# Recognition of an EthD domain-containing protein by a nanobody

The target is an EthD domain-containing protein from Aureobasidium.

Target sequence: MVFIVSALYKKTENFKLDYYKDHHMPLAMERFKSFGLKSYKISELNSEVSQGYAVHTIMEWDSEEGMMKGFAEHGQEMRDDLDNFSDVEPVGLQPSTSLE

Starting nanobody, numbered sequentially along its chain: QVQLVESGGGLVQAGGSLRLSCAASGLTLSDYFTAWFRRAPGKEREFVAAISKSGGSTYYADSVKGRFTISRDHAKNTVSLQMNSLRPEDTAVYYCAATGSSRGFLLFFDSGFDYWGQGTRVTVSA

Backbone model:
Amino acid sequence: MVFIVSALYKKTENFKLDYYKDHHMPLAMERFKSFGLKSYKISELNSEVSQGYAVHTIMEWDSEEGMMKGFAEHGQEMRDDLDNFSDVEPVGLQPSTSLE
Amino acid sequence: QVQLVESGGGLVQAGGSLRLSCAASGLTLSDYFTAWFRRAPGKEREFVAAISKSGGSTYYADSVKGRFTISRDHAKNTVSLQMNSLRPEDTAVYYCAATGSSRGFLLFFDSGFDYWGQGTRVTVSA
Repeated sequence: MVFIVSALYKKTENFKLDYYKDHHMPLAMERFKSFGLKSYKISELNSEVSQGYAVHTIMEWDSEEGMMKGFAEHGQEMRDDLDNFSDVEPVGLQPSTSLE
Repeated sequence: QVQLVESGGGLVQAGGSLRLSCAASGLTLSDYFTAWFRRAPGKEREFVAAISKSGGSTYYADSVKGRFTISRDHAKNTVSLQMNSLRPEDTAVYYCAATGSSRGFLLFFDSGFDYWGQGTRVTVSA
């Protein structure tokens, strides 16, 4: 079973995609692997037809609890690193477990 | 009116202990994801610890894991932070925060919380 988390970034003049792809997300994998982060995929979006969003990262986790523990321990480091590539915080999307 | 009030701050020598308490009025804390944040001088507010609505899950920043314990007292409508083995770098104003609206990785940042106390100052001397 996998737990999917998406991070979405609005278009901004100063989003440094190379840093995000080559430094931020590899750092995230390094910190979160032991908490169950299995993989991630980064997509560039056409912001004109994507509600103003320009970057979408899908992350696959072993569990919600692992994700929560990982962000509790390392979330501040990831937030501090955000200043190196983005003027905006991401919007997070998570699945609901209630689909009936 | 909703109010969160922190208490238990003070001056303590390194290696010592303090117990902070967050008392709520206008809401029942067991219906809320409740957290402690802290702000050191010249720094941004950072996550310290959190407890789920049920109290079944607790979460800790790496810097305090193993030294701090968060707990809930349903009868007193309080959440407490036991801080052991205190270090000078733990010196900060400590804030209680609560949210009932969402889960997710934003719950470990101050933008994820709806209600905040005014803070209690902790000073750890060398």

All structures here are computed models, and the binding outcomes are predictions drawn from them, not measurements.

## 1. F109W

F109W is worth a look, because it is predicted to improve binding. In the binder's CDR3 loop, Phe109 rests against target Gly75 and Arg79. Tryptophan keeps the Arg79 contact, reaches target Leu82, Glu89 and Pro90, and hydrogen-bonds to the Gly75 backbone. Its broader ring and NH donor probably both help. This variant becomes the template, the design on which further changes are made.

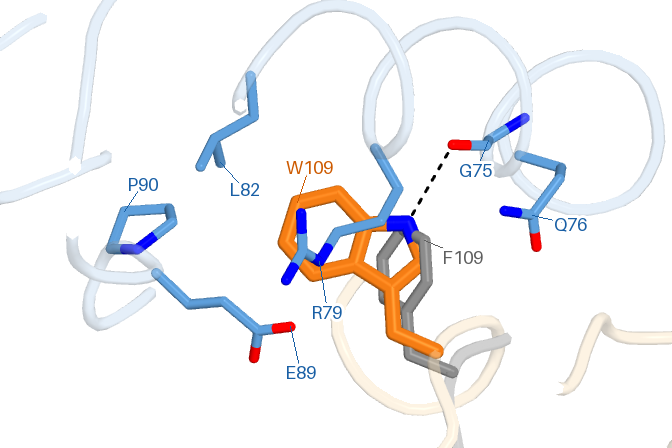
F109W, with the old side chain gray, the new one orange, and target Gly75, Gln76, Arg79, Leu82, Glu89 and Pro90 blue. Here and below, any dashes link polar atoms that lie close in one sampled model; the text follows the consensus of the predictions, so the two can differ.

## 2. W109N

In predicted binding, the W109N variant falls far short of the template. Asparagine can donate a hydrogen bond, but probably cannot span the target surface from Gly75 to Pro90 as tryptophan does. The binder finds no reliable placement, and Trp109 stays.

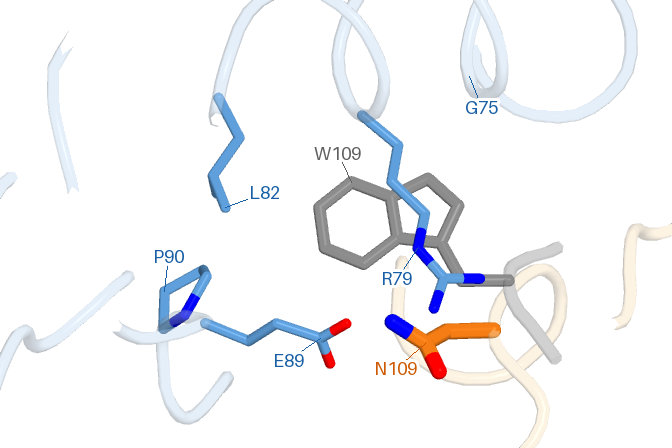
W109N beside target Gly75, Arg79 and Pro90.

## 3. W109D

The W109D change is predicted to hurt binding severely. Again the complex is too uncertain to assign new contacts. Aspartate lacks both the ring and the donor for target Gly75, and its charge might repel target Glu89. The change is dropped.

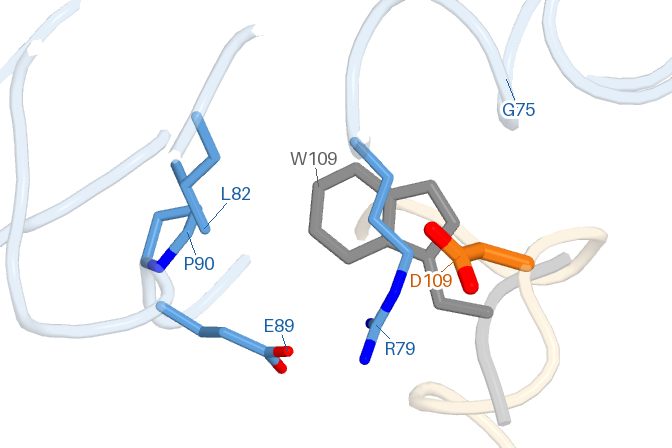
W109D beside target Gly75, Arg79 and Glu89.

## 4. S57N

Engineered into the template, S57N roughly preserves predicted binding. Ser57, in the binder's CDR2, only grazes target Glu65, and asparagine finds no lasting partner. Little seems to be at stake at this edge of the interface, and the template keeps serine.

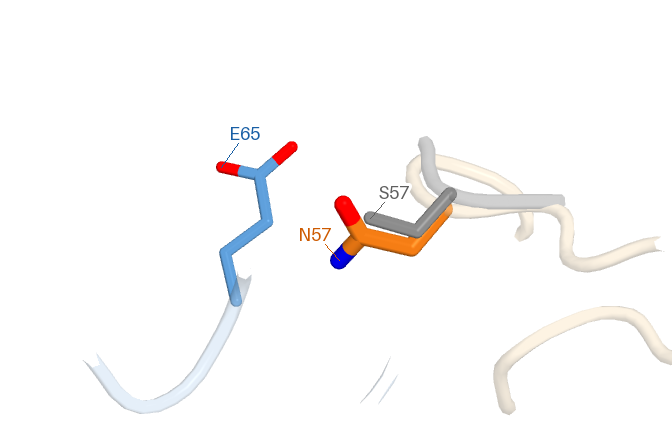
S57N near target Glu65.

## 5. L106R

If L106R is built into this binder, the target is expected to find it a tighter partner. Leu106 in CDR3 merely brushes target Glu89 and Pro90, whereas arginine forms a salt bridge with Glu89. Binder Phe105 also gains contact with target Ala7, while binder Trp109 loses target Leu82. The benefit could come from the charge pair, from removing a poorly buried leucine, or from the loop resettling. This variant becomes the template.

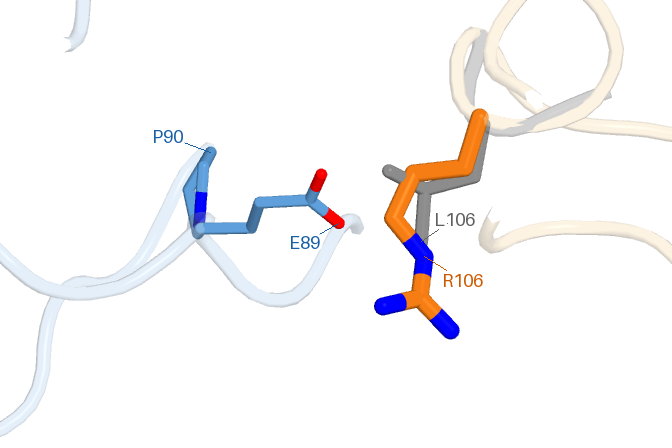
L106R beside target Glu89 and Pro90.

## 6. W109H

W109H deserves attention, because it greatly impairs modelled binding. Histidine still meets target Arg79, but gives up the Gly75 hydrogen bond and the packing against Glu89 and Pro90. Binder Glu46 and Ser111 also lose their links to target Gln76 and Glu89, respectively. New contacts from binder Phe105 to target Val91 and from binder Leu107 to target Met68 do not compensate. A small aromatic ring appears insufficient, and Trp109 remains.

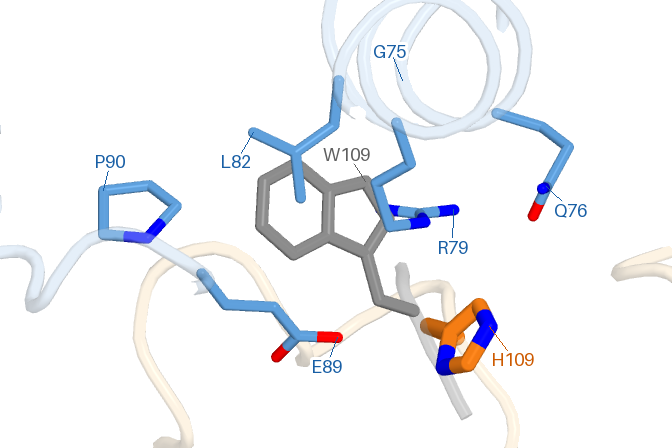
W109H among target Gly75, Arg79, Glu89 and Pro90.

## 7. G104D

The G104D variant underperforms the template in computed binding. Gly104 in CDR3 lightly touches target Met68 and Gln94; aspartate instead skims target Gly92, and binder Asp62 no longer packs against target Glu73. The loop may need glycine's small size or backbone freedom, and the added charge finds no partner. Glycine is kept.

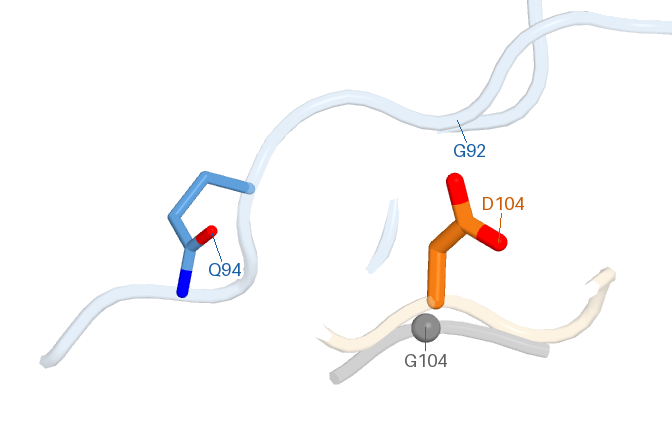
G104D near target Gly92 and Gln94.

## 8. R103S and F113Y

Together, the CDR3 changes R103S and F113Y help predicted binding. Binder Arg103 makes a salt bridge with target Glu64 and a hydrogen bond to the backbone of target Pro95, and serine replaces neither. At binder position 113, neither ring holds a stable contact with the target. The contacts do not explain the gain, and neither change can be credited alone. Both enter the template.

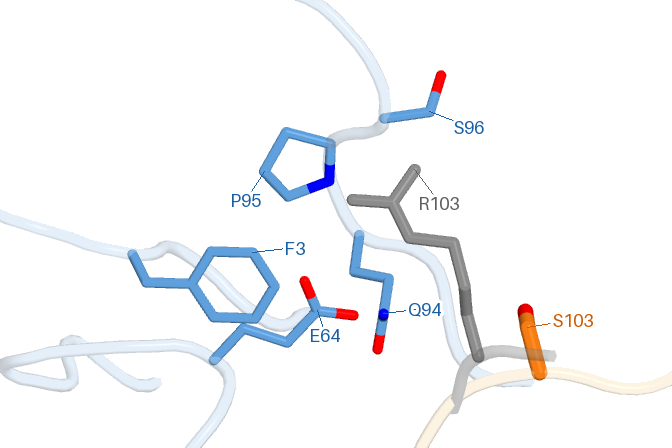
R103S near target Glu64, Gln94 and Pro95.

## 9. F105L

Introduced into the template, F105L greatly loosens predicted binding. Phe105 in CDR3 lies on a largely nonpolar patch of target Val5, Ala7, Phe71, Pro90 and Gly92, and leucine touches the same residues. Elsewhere, binder Ser103 gains target Gly92 and binder Glu46 loses target Gln76. Having the same neighbours need not mean having the same fit: a flat ring may fill this patch better than a smaller, branched chain. Phe105 stays.

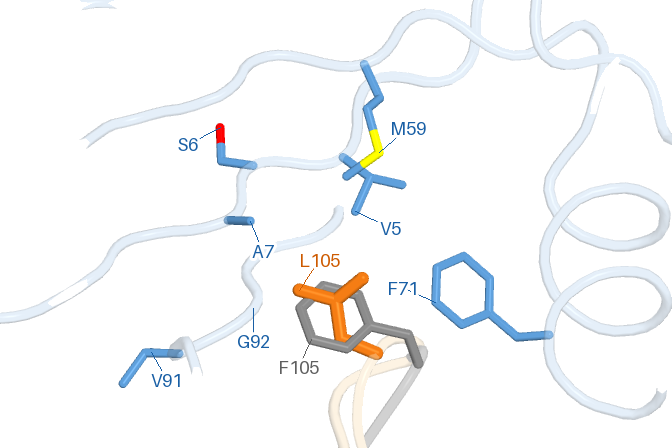
F105L against target Val5, Ala7, Phe71 and Gly92.

## 10. G104L

With G104L in place, the binder is expected to be a much looser partner. Glycine scarcely meets target Met67, Met68 and Gln94, while leucine presses against target Val5, Met67, Gly92 and Gln94. Binder Phe105 even adds target Met59 and Val91. The extra packing does not account for the loss; as with aspartate, a side chain here may strain the loop. The template retains glycine.

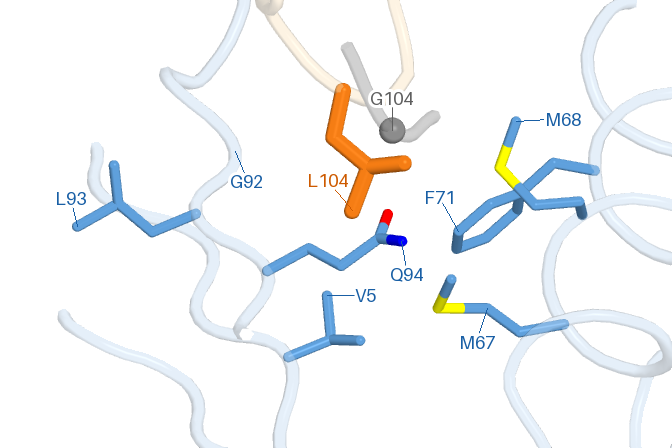
G104L among target Val5, Met67, Gly92 and Gln94.

## 11. R106A and W109F

The pairing of R106A and W109F merits a look, because it sharply impairs predicted binding. Alanine gives up arginine's salt bridge to target Glu89 and its hydrogen bond to the target Pro90 backbone. Phenylalanine lies against target Phe71, Gly75 and Arg79, without tryptophan's hydrogen bond or its reach to Glu89 and Pro90. Binder Phe105 also loses target Ala7. This variant alone cannot apportion the damage, and neither change is kept.

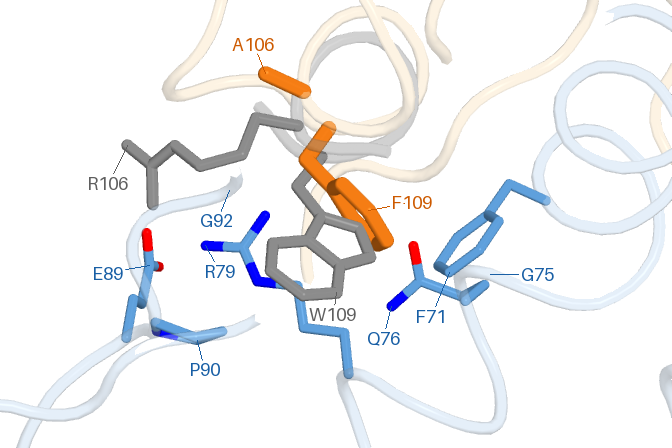
R106A and W109F near target Gly75, Arg79, Glu89 and Pro90.

## 12. F108L

The F108L variant's modelled binding trails far behind the template's. Both side chains at this CDR3 position contact Met68, Phe71 and Ala72 on the target's helical surface, so no lost partner explains the result. The ring plausibly covers them more fully and pairs better with aromatic Phe71. The binder keeps Phe108.

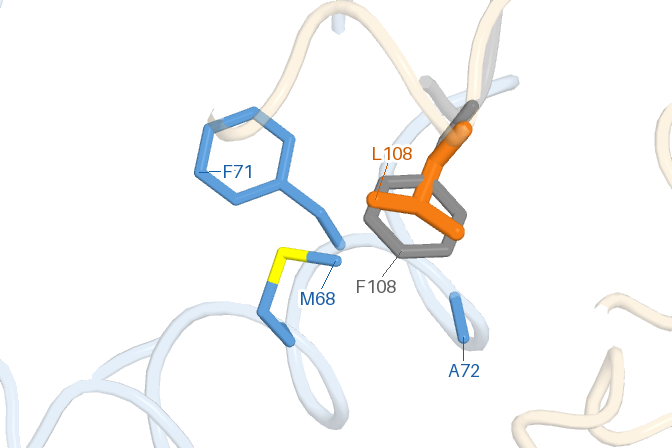
F108L against target Met68, Phe71 and Ala72.

## 13. W109V

The W109V change badly hurts predicted binding, leaving no dependable model of the complex. Valine is nonpolar but short, with no side-chain donor for target Gly75 and probably too little reach for target Glu89 and Pro90. Hydrophobicity alone seems inadequate, and tryptophan stays.

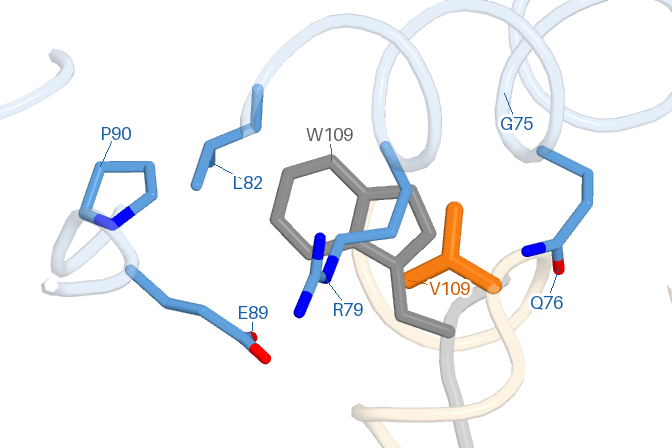
W109V beside target Gly75, Arg79, Glu89 and Pro90.

## 14. T58R

Placed in the template, T58R leaves computed binding about where it was. Thr58 in CDR2 makes only glancing contact with target Lys69, and arginine, despite its length, settles on no target residue. The change is not carried forward.

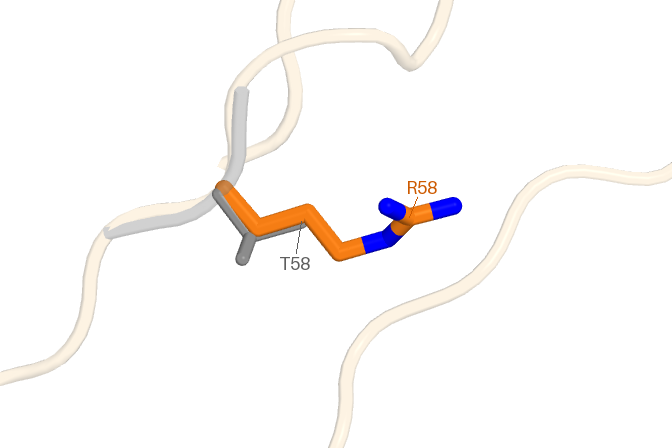
T58R, with no target residue close enough to be drawn.

## 15. R106A

If R106A alone is engineered into this binder, the target is predicted to find it an essentially unchanged partner. The salt bridge to target Glu89 and the hydrogen bond to target Pro90 both vanish, so they appear dispensable here, perhaps because water competes well for such groups. This points to W109F as the main liability in variant 11, and suggests that L106R may have helped partly by removing leucine. The template keeps Arg106.

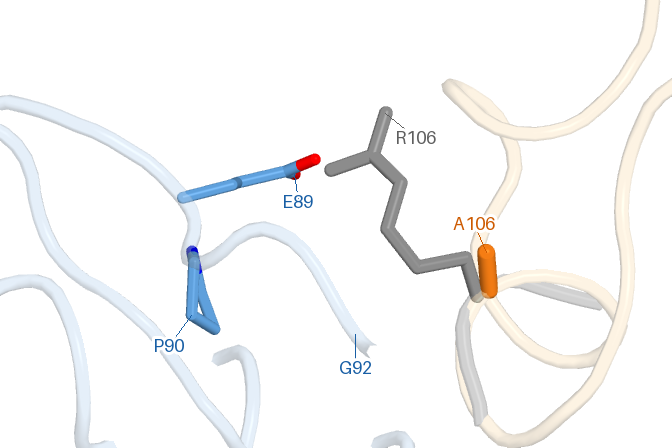
R106A near target Glu89, Pro90 and Gly92.

## 16. Y59V and F108W

Y59V with F108W is worth examining, because the pair severely impairs predicted binding. In the template, CDR2's Tyr59 covers target Met68 and Lys69, while binder Phe108 covers target Met68, Phe71 and Ala72. The variant has no trustworthy bound arrangement. Valine may leave a gap or tryptophan may crowd the helix, but the effects cannot be separated. Both changes are discarded.

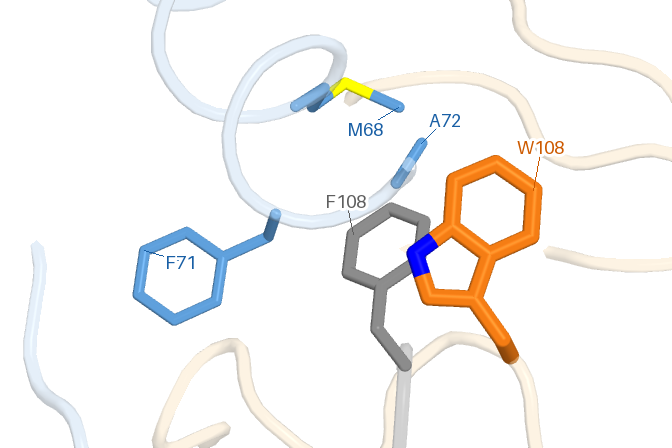
F108W beside target Met68, Phe71 and Ala72.

## 17. F105L and W109F

The variant combining F105L and W109F greatly underperforms the template in predicted binding. Binder Leu105 now contacts only target Met67 and Phe71, and binder Phe109 only target Gly75 and Arg79. Binder Arg106 and Ser111 both lose their bonds to target Glu89. New hydrogen bonds, from binder Ser57 to target Glu65 and between the backbones of binder Asp62 and target Glu73, do not offset what looks like a weakened CDR3 grip. The template stands.

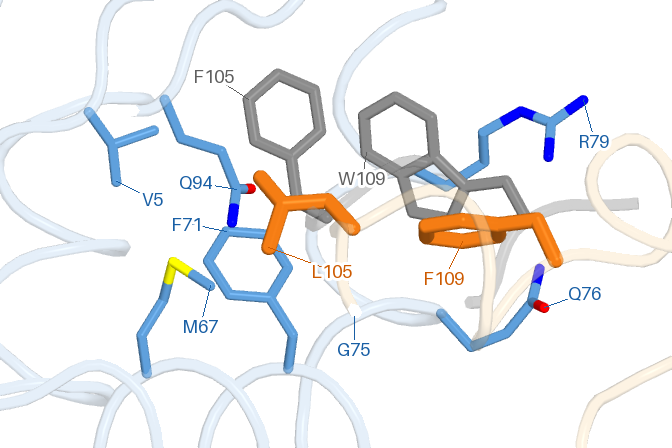
F105L and W109F near target Met67, Phe71, Gly75 and Arg79.

## What the target wants from a binder

The best design is variant 8, which carries R103S, L106R, F109W and F113Y and is predicted to bind far better than the starting nanobody.

Final sequence: QVQLVESGGGLVQAGGSLRLSCAASGLTLSDYFTAWFRRAPGKEREFVAAISKSGGSTYYADSVKGRFTISRDHAKNTVSLQMNSLRPEDTAVYYCAATGSSSGFRLFWDSGYDYWGQGTRVTVSA

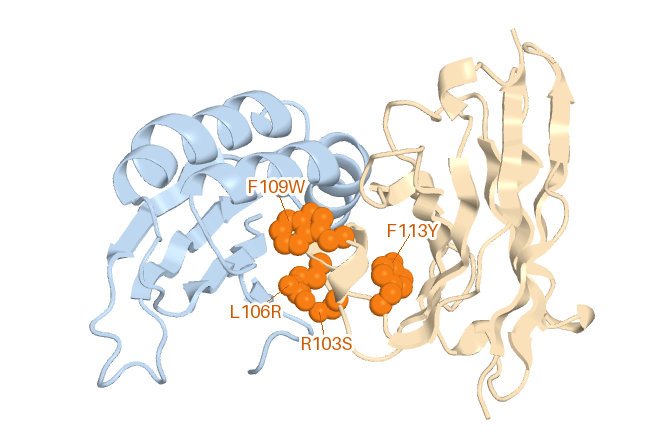
The final complex, with the target pale blue, the binder pale orange, and side chains that differ from the start as orange spheres.

The predictions favor an aromatic core in CDR3. Binder Phe105 covers the nonpolar patch around target Val5, Ala7 and Phe71, and binder Phe108 lies on target Met68, Phe71 and Ala72. Binder Trp109 combines broad packing against target Arg79, Glu89 and Pro90 with a hydrogen bond to the Gly75 backbone. Glycine is preferred at neighbouring position 104.

Around this core, binder Phe33, Phe47, Tyr59 and Leu107 add packing, and binder Lys65 pairs with target Glu73, though none is tested alone. Binder position 106 accepts arginine or alanine, Ser103 and Tyr113 are favored as a pair, and the changes tried at 57 and 58 make little difference.

The models argue against leucine at 105 or 108, smaller residues at 109, and bulk or negative charge at 104. They favor keeping the aromatic core intact over simply adding contacts around it.